# Fitting a helical minibinder to a Streptomyces SMI1/KNR4 family protein

A tryptophan sits among leucine, isoleucine and phenylalanine side chains on the target, an SMI1/KNR4 family protein from Streptomyces, forming a nonpolar patch bordered by acidic residues. The starting design, a 75-residue minibinder, meets this surface with two helices and an N-terminal loop. All structures here are modeled, so every effect on binding is a prediction rather than a measurement.

Target sequence: MHLAPTFDDLRELLGEPRFLWTDPRPWTELETELGIRFPADYRRFADAYGAILINNQLTIFHPATVWYNLGQEIREEPELWEDIDEDRPPCTFGTGPGEVFPWAHSASSEKAYFKVPRDETDAWAVAVIERDEFVYTEYAMTFNAWMFAYLGDEDEDLAISAREFAPDGPFFSELPQPG

Starting binder sequence: MDINNFDISMRLRKLEEILEKIEEYLEDAEKNPEASEEELEELIKKFEENLEQFQERVKEYEEFLEAFEKSQEKQ

In silico complex, binder last:
């Protein structure tokens, strides 16, 4: 029997957070703009750690930071894809039902997305797109499950592998902000 | 280890595509005295917006590289 990973499970692997954001307004403003509710487990992780670089590989955003701003990433993604006609990934970029939007970039040339539930009977999912042929891989996982699998580096099916970046286990650093 | 930036590459490609459209417009305009200035203005506006986005991402990437280099020194 598997128990779903918790925030404490992620913290045990990644280390103590230092950002510890408490103001809900950046999230509620962005949710209103986009017409969605972010997964609670993702929001908790992002508030704890802020804009960070995990394993020198995975960049995480936050809605309150000037650089590495989550809202900016989400708003700009559909435009980047609008003129790409061939080899498009089998998805629609946006925040409507069944659409995908970014929450992380990888130094190994991937982007990580959330897939919005299609309706009340559906769940949030994680998707990854690789650069060269836009290979699209979808994971029926919560944010905590995906992140736990990434940090543990034992799931060969993940498109983003920490093996070459963090052979001695996971670590993170805070990303710079202006001023 | 190979460091790539998927997002920067896509944004650069987008700028190049807009420039090609501007060049095509200008070539057609030399041959057609009835060419519309509105189409050129729209292309230039689109280019300027995408250039601002690209420049912001390059600044973020430069700071990413500096953070990455510092992390490597500590390893």
């Amino acid at each position: 029997m598997h128990l779903a990973p918790t925030f404490d499970d992620l913290r045990e692997l990644l280390g103590e957070p230092r950002f510890l954001w408490t103001d809900p307004r950046p999230w509620t403003e962005l949710e209103t703009e986009l017409g969605i509710r972010f997964p609670a487990d993702y929001r908790r992780f992002a508030d704890a750690y802020g804009a960070i670089l995990i394993n020198n590989q995975l960049t995480i955003f936050h809605p309150a930071t000037v650089w590495y701003n989550l809202g900016q990433e989400i708003r700009e993604e559909p435009e980047l894809w609008e003129d790409i006609d061939e080899d498009r990934p089998p998805c629609t970029f946006g925040t409507g039902p069944g659409e995908v939007f970014p929450w992380a970039h990888s130094a190994s040339s991937e982007k990580a997305y959330f897939k919005v539930p299609r309706d009340e009977t559906d769940a949030w999912a994680v998707a990854v797109i690789e650069r060269d042929e836009f290979v699209y891989t979808e994971y029926a996982m919560t944010f905590n499950a995906w992140m736990f699998a990434y940090l543990g580096d034992e799931d060969e099916d993940l498109a983003i592998s920490a093996r070459e970046f963090a052979p001695d286990g996971p670590f993170f650093s805070e990303l710079p902000q202006p001023g | 280890m190979d460091i790539n930036n998927f997002d920067i590459s896509m944004r650069l490609r987008k700028l190049e595509e807009i420039l090609e459209k501007i060049e095509e417009y200008l070539e057609d305009a030399e041959k057609n005295p009835e060419a519309s200035e509105e189409e050129l203005e729209e292309l230039i506006k689109k280019f300027e917006e995408n250039l601002e986005q690209f420049q912001e991402r390059v600044k973020e990437y430069e700071e990413f590289l500096e953070a990455f280099e510092k992390s490597q020194e500590k390893q």

Each design is made from, and compared with, the best one so far, called the incumbent. Substitutions are always in the binder, and target residues are identified as such.

## N5->D

N5, early in the first helix, has no steady contact with the target. With aspartate there, the design ranks far better and becomes the incumbent. D5 only grazes target Y68, so contacts do not explain the gain. One possibility is that its negative charge stabilizes the amino end of the helix.

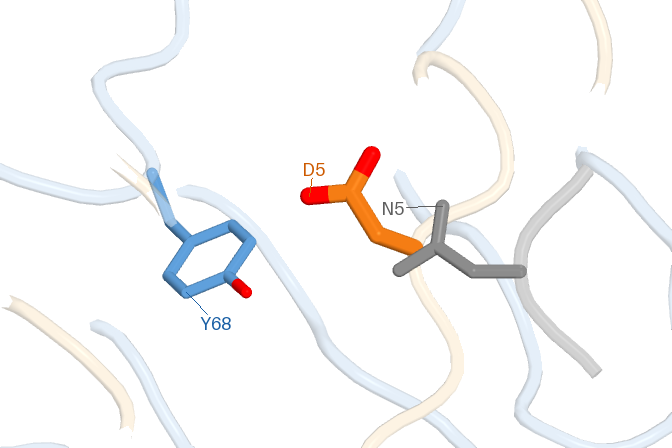
N5->D near target Y68, with the old side chain in gray, the new one in orange and the target in blue. Only one of the repeated predictions is pictured each time, with dashes for its possible hydrogen bonds; the text goes by what most predictions agree on, which may be fewer bonds.

## R11->I and E60->H

R11 forms a salt bridge with target E79 and rests on target L80, while E60, in the second helix, lies against target W67. The pair ranks worse and is dropped. I11 keeps the leucine contact without the salt bridge, H60 finds no steady partner, and the binder shifts. Losing a positive charge beside an acidic helix is a plausible cost, though either substitution could be responsible.

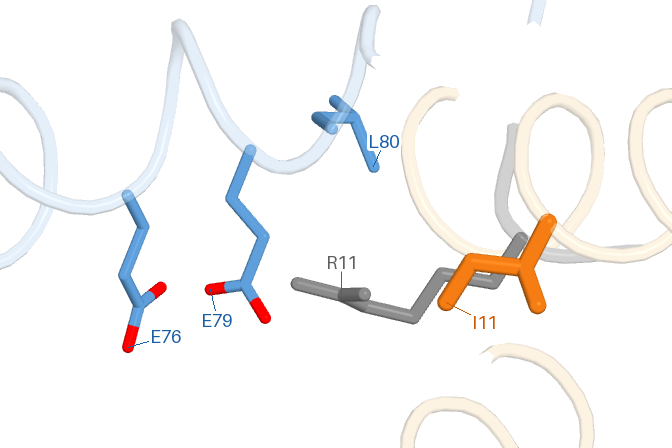
R11->I beside target E76, E79 and L80.

## E60->K and F64->I

Both old residues touch target W67, and F64 also reaches target Y68, L175 and P176. This design ranks about level with the incumbent, which stays. K60 brushes target E73, and I64 keeps only the two aromatic partners. New hydrogen bonds from the binder's loop to target Y68 and H105 may offset the losses.

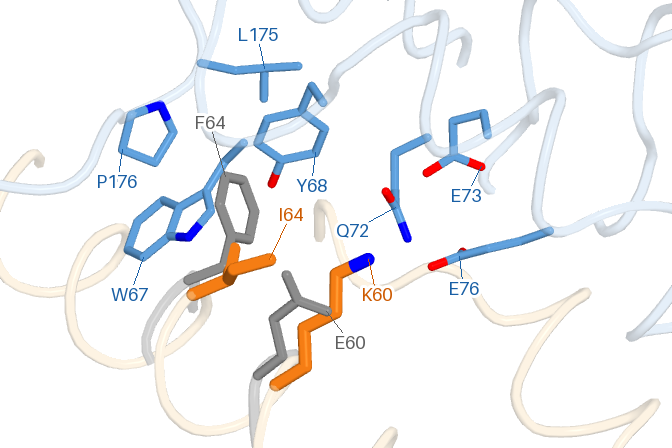
F64->I and E60->K with target W67, Y68, E73, L175 and P176.

## F6->W and E17->F

In the first helix, F6 nestles against target L80, H105, S109, E110, K111 and R131. E17 touches target I84 and hydrogen-bonds to the backbone of target D85, but lies near the like charge of target E86. The ranking is essentially unchanged, and neither substitution is kept. W6 trades target L80 for I129 and E130, while F17 retains only target I84. Position 6 appears to have room for a larger ring.

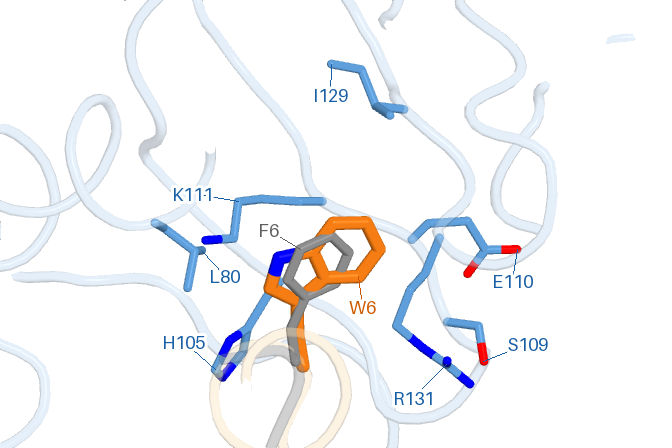
F6->W among target H105, S109, E110, K111, I129 and R131.

## M10->K

M10, in the first helix, occupies the patch formed by target L80, W81, I84 and F134. Lysine ranks worse, so methionine stays. K10 reaches the same residues, and binder R13 even gains a salt bridge with target D87. The likely penalty is the cost of drawing a charged group out of water into nonpolar surroundings.

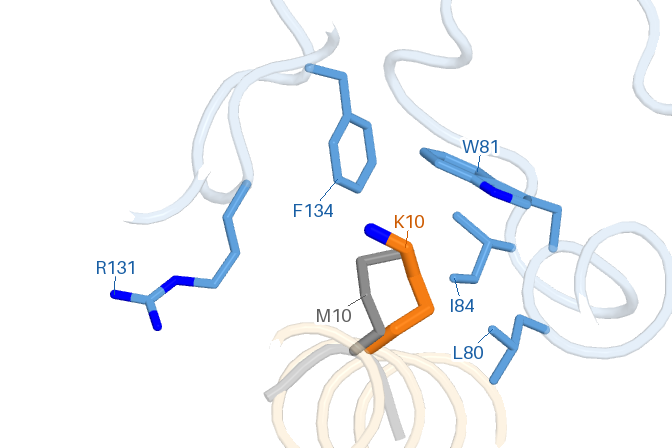
M10->K against target L80, W81, I84 and F134.

## D7->N and A67->K

D7 makes a salt bridge with target K111 but sits close to target E73, E76 and E77. A67, late in the second helix, touches target W67 and P176. The design ranks better, and both substitutions are carried forward.

N7 hydrogen-bonds to target E73 and K111, while K67 keeps its neighbors and adds a hydrogen bond to the backbone of target Q177. A neutral amide can pair with both acid and base, and probably relieves repulsion here. The share owed to each substitution is unknown.

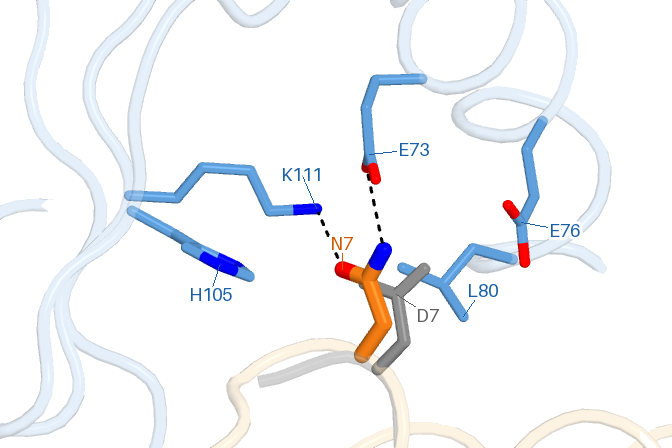
D7->N among target E73, E76, L80, H105 and K111.

## K14->L and K21->R

Farther along the first helix, K14 hydrogen-bonds to the backbone of target E79 and E82, forms a salt bridge with the former, and lies across target L80 and I84. K21 pairs with target D85. The result ranks far worse and is discarded. R21 preserves its salt bridge, but L14 touches only target D83, and binder E17 loses its hold on target I84 and D85. Suspicion falls on leucine, whose side chain cannot donate hydrogen bonds to the carbonyls at the end of the target helix.

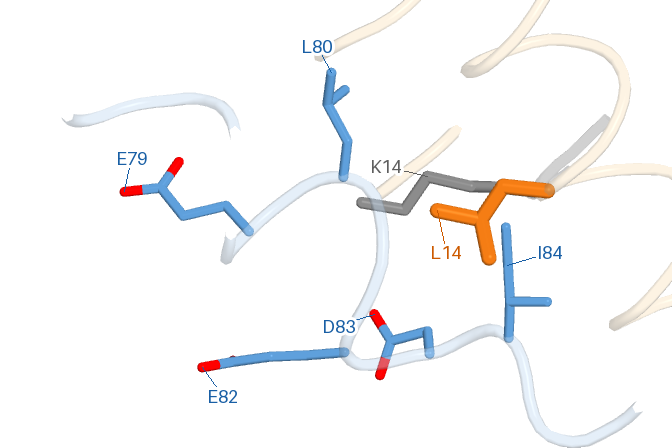
K14->L beside target E79, L80, E82, D83 and I84.

## E17->Q and E63->R

E17 still contacts target I84 and D85 near the negative E86, and E63 leans on target W67. Replacing both acids leaves the ranking about the same, and the incumbent stands. R63 keeps the tryptophan contact, whereas Q17 only skims the target loop. Reduced repulsion may be balanced by the lost backbone hydrogen bond.

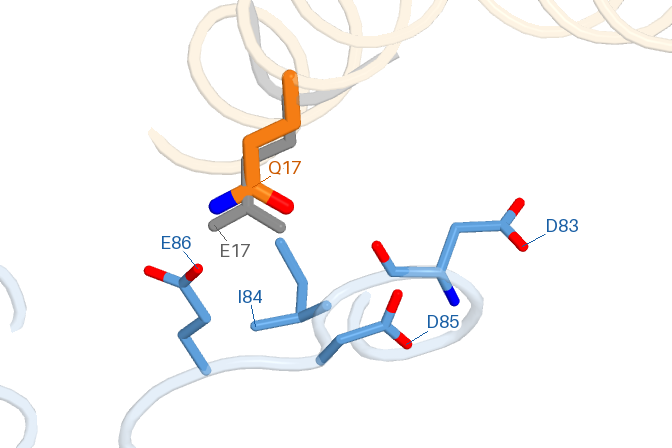
E17->Q along target D83, I84, D85 and E86.

## M10->F and E17->Y

M10 touches the nonpolar patch and target R131, with E17 at the patch's edge on target I84. With two aromatic residues, the design ranks better and takes over as incumbent.

The binder shifts, and F10 settles on target L80, W81, I84 and F134. Y17 contacts target I84 and F134 and hydrogen-bonds to the backbone of target D85 and E86. A rigid ring plausibly fills the patch more fully, while tyrosine suits its partly polar rim, but this design does not separate the two effects.

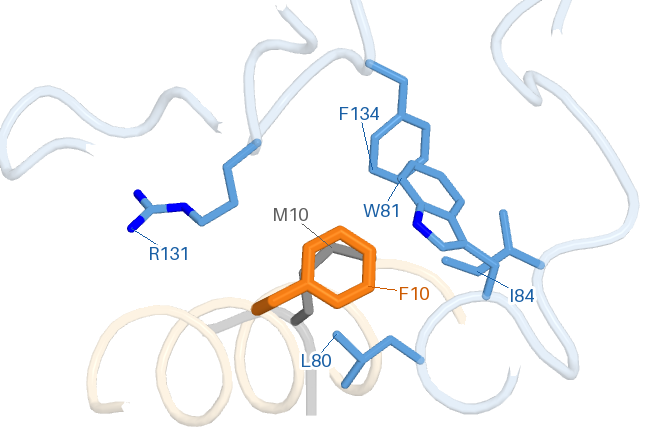
M10->F against target L80, W81, I84, R131 and F134.

## Y17->T and K46->E

Y17 spans the patch's rim and the adjoining loop. K46, in the second helix, touches target D83 and forms a salt bridge with target D85. This combination ranks worse and is set aside. The binder moves, T17 has no lasting contact, and E46 faces the like charge of target D83. Both shorter reach and charge reversal may contribute.

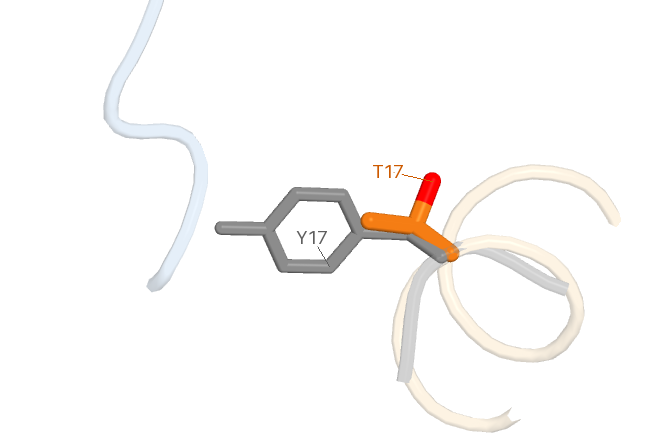
Y17->T, with the old binder laid onto the new pose and no target residue close enough to draw.

## F6->Y and F68->N

F6 sits among target H105, S109, E110, K111 and R131, and F68 rests on target P176. There is little change in rank, so both phenylalanines remain. Y6 has the same partners, and N68 touches target W67 as well as P176. The added hydroxyl seems to bring no advantage, and the ring at position 68 looks dispensable.

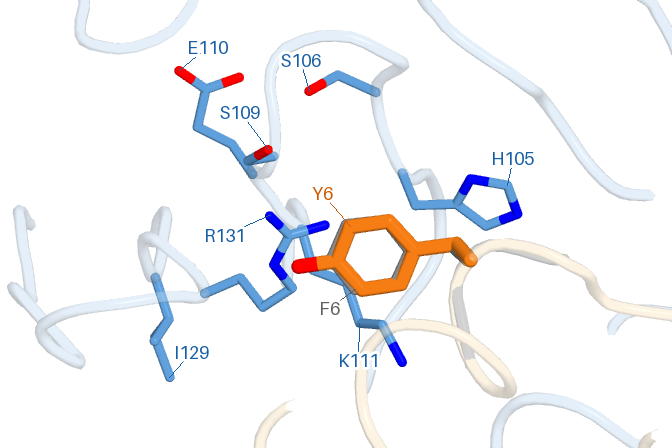
F6->Y among target H105, S109, E110, K111 and R131.

## F6->W and F10->M

F6 lies against the target strand carrying S109 to K111, and F10 covers the nonpolar patch. The design ranks worse than the incumbent and is not kept. In a shifted pose, W6 gains target W81 and a hydrogen bond to the backbone of target S109, while M10 lacks the contact with target L80. Since tryptophan was tolerated earlier, methionine is the likelier cause.

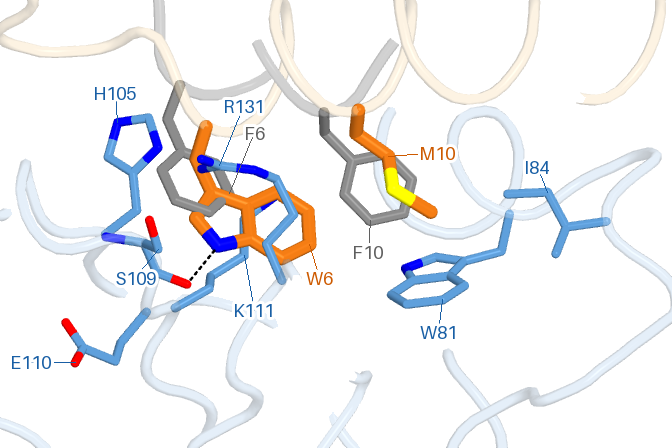
F6->W and F10->M with target W81, I84, H105, S109 and R131.

## I3->V and F10->M

I3, in the binder's loop, contacts target W67 and Y68, while F10 lies on target L80, W81, I84 and F134. Again the design ranks worse, leaving the incumbent in place. The binder shifts, V3 makes only glancing contacts, and M10 loses target L80 and I84 while picking up R131. This fits a preference for phenylalanine at position 10, although the shorter valine may also cost something.

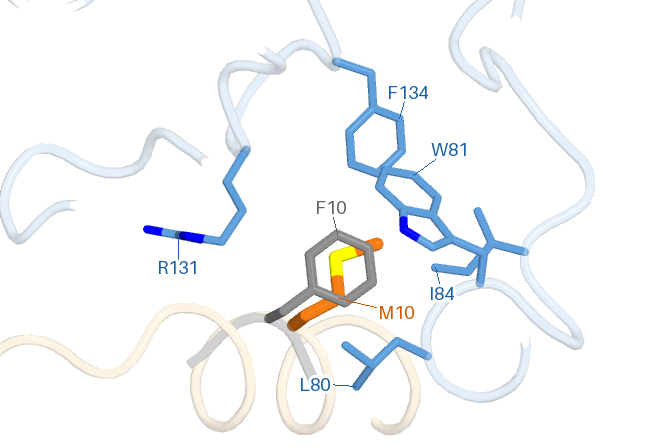
F10->M beside target L80, W81, I84, R131 and F134.

## N4->Y

The loop residue N4 hydrogen-bonds to target E73 and H105. Tyrosine ranks about the same and is not adopted. Y4 lies on target S106 and A107, and binder N7 loses its hydrogen bonds to target E73 and E76. New packing, here and elsewhere, appears to compensate for the lost polar contacts.

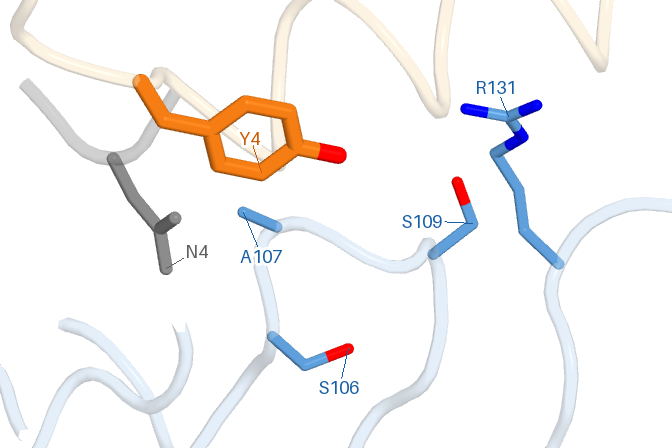
N4->Y near target S106, A107, S109 and R131, with the old binder laid onto the new pose.

## M1->N and F10->L

M1 scarcely reaches target Q72, whereas F10 is seated in the nonpolar patch. These substitutions rank worse and are dropped. N1 has no steady contact. L10 keeps the ring's partners, but the binder shifts and loses hydrogen bonds to target E73 and E76. Nonpolar character alone seems insufficient at position 10, where size and shape may set how the whole helix sits.

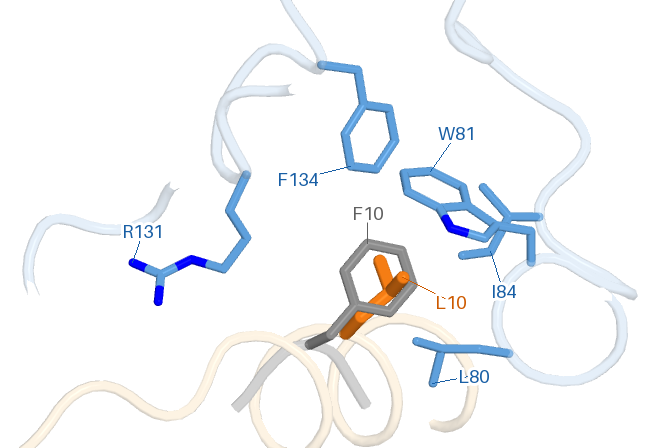
F10->L against target L80, W81, I84 and F134.

## K14->N and Q53->H

K14 donates hydrogen bonds to the backbone of target E79, L80 and E82, while Q53, in the second helix, just brushes target E79. The design ranks far worse, and the incumbent holds. N14 makes only faint contacts and H53 no steady ones. Asparagine can donate hydrogen bonds but is uncharged and probably too short for these carbonyls, making position 14 the likelier source of the loss.

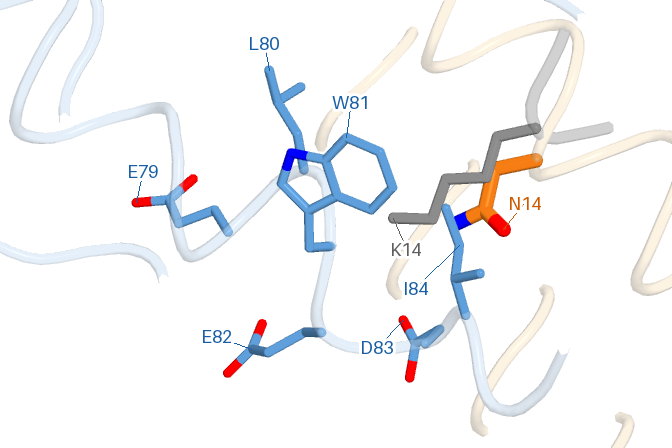
K14->N beside target E79, L80, E82, D83 and I84.

## F6->H and Q53->L

F6 packs among target H105, S109, E110, K111 and R131, and Q53 is marginal to the interface. Ranking far worse, this design is also discarded. The binder shifts, with H6 moving to target Y68 and making a backbone hydrogen bond with target H105, while L53 meets target D83. The smaller, more polar ring may be unable to hold the original site, though a cost from L53 cannot be excluded.

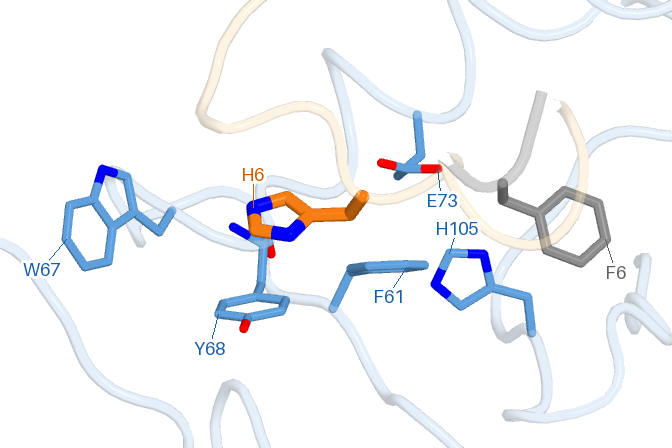
F6->H near target W67, Y68, E73 and H105, with the old binder laid onto the new pose.

## K14->R

K14 caps the end of the target helix through the backbone of E79, L80 and E82, and touches target I84. Arginine ranks about level, so lysine stays. R14 retains the hydrogen bonds to target E79 and L80 and adds a salt bridge with the former. A long, positive hydrogen-bond donor appears to serve in either form.

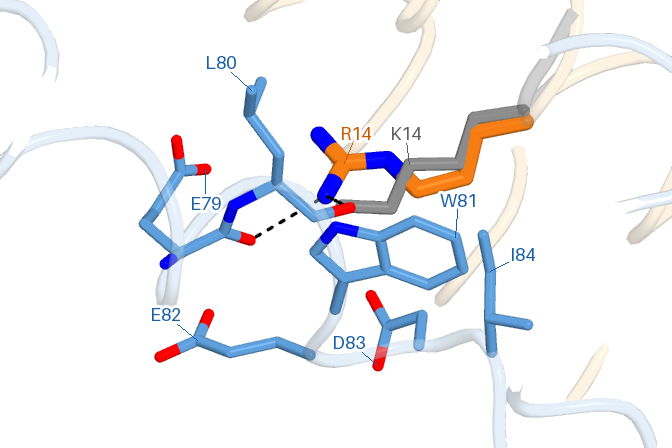
K14->R beside target E79, L80, E82 and I84.

## The final design

The best design overall is the incumbent established by M10->F and E17->Y, which also carries N5->D, D7->N and A67->K. It ranks far better than the start, and its interface is predicted with confidence.

Final binder sequence: MDINDFNISFRLRKLEYILEKIEEYLEDAEKNPEASEEELEELIKKFEENLEQFQERVKEYEEFLEKFEKSQEKQ

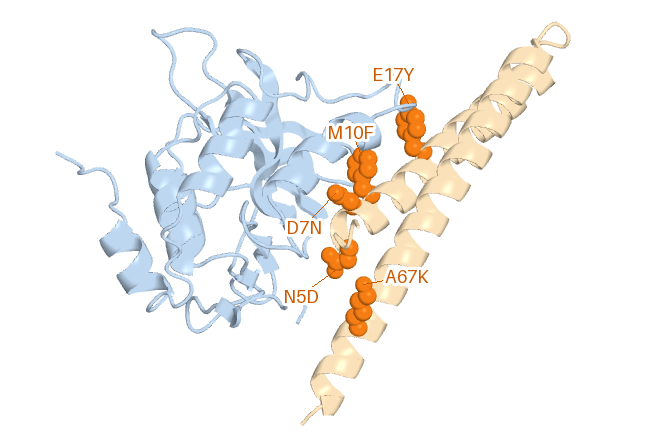
The final complex, with the target in pale blue, the binder in pale orange and the side chains that differ from the start as orange spheres.

## What this target wants from a binder

The predictions favor an interface carried mainly by the binder's first helix, although most preferences are inferred from paired substitutions. Position 10 does best with phenylalanine on the patch around target W81. Position 6 suits a large aromatic ring, with tyrosine and tryptophan apparently tolerated in place of phenylalanine. Position 14 calls for lysine or arginine to reach the backbone carbonyls at the end of the target helix.

Around these anchors, the models favor tyrosine at 17, a neutral amide at 7, and positive residues at 11 and 46 facing the target's acids. Aspartate at 5 gives a large predicted gain on its own despite hardly meeting the target. The far end of the second helix looks more permissive.

The predictions argue against a charge or a smaller aliphatic side chain at 10, histidine at 6, short or uncharged residues at 14, and acidic side chains pointed at the target's acidic helix and loop.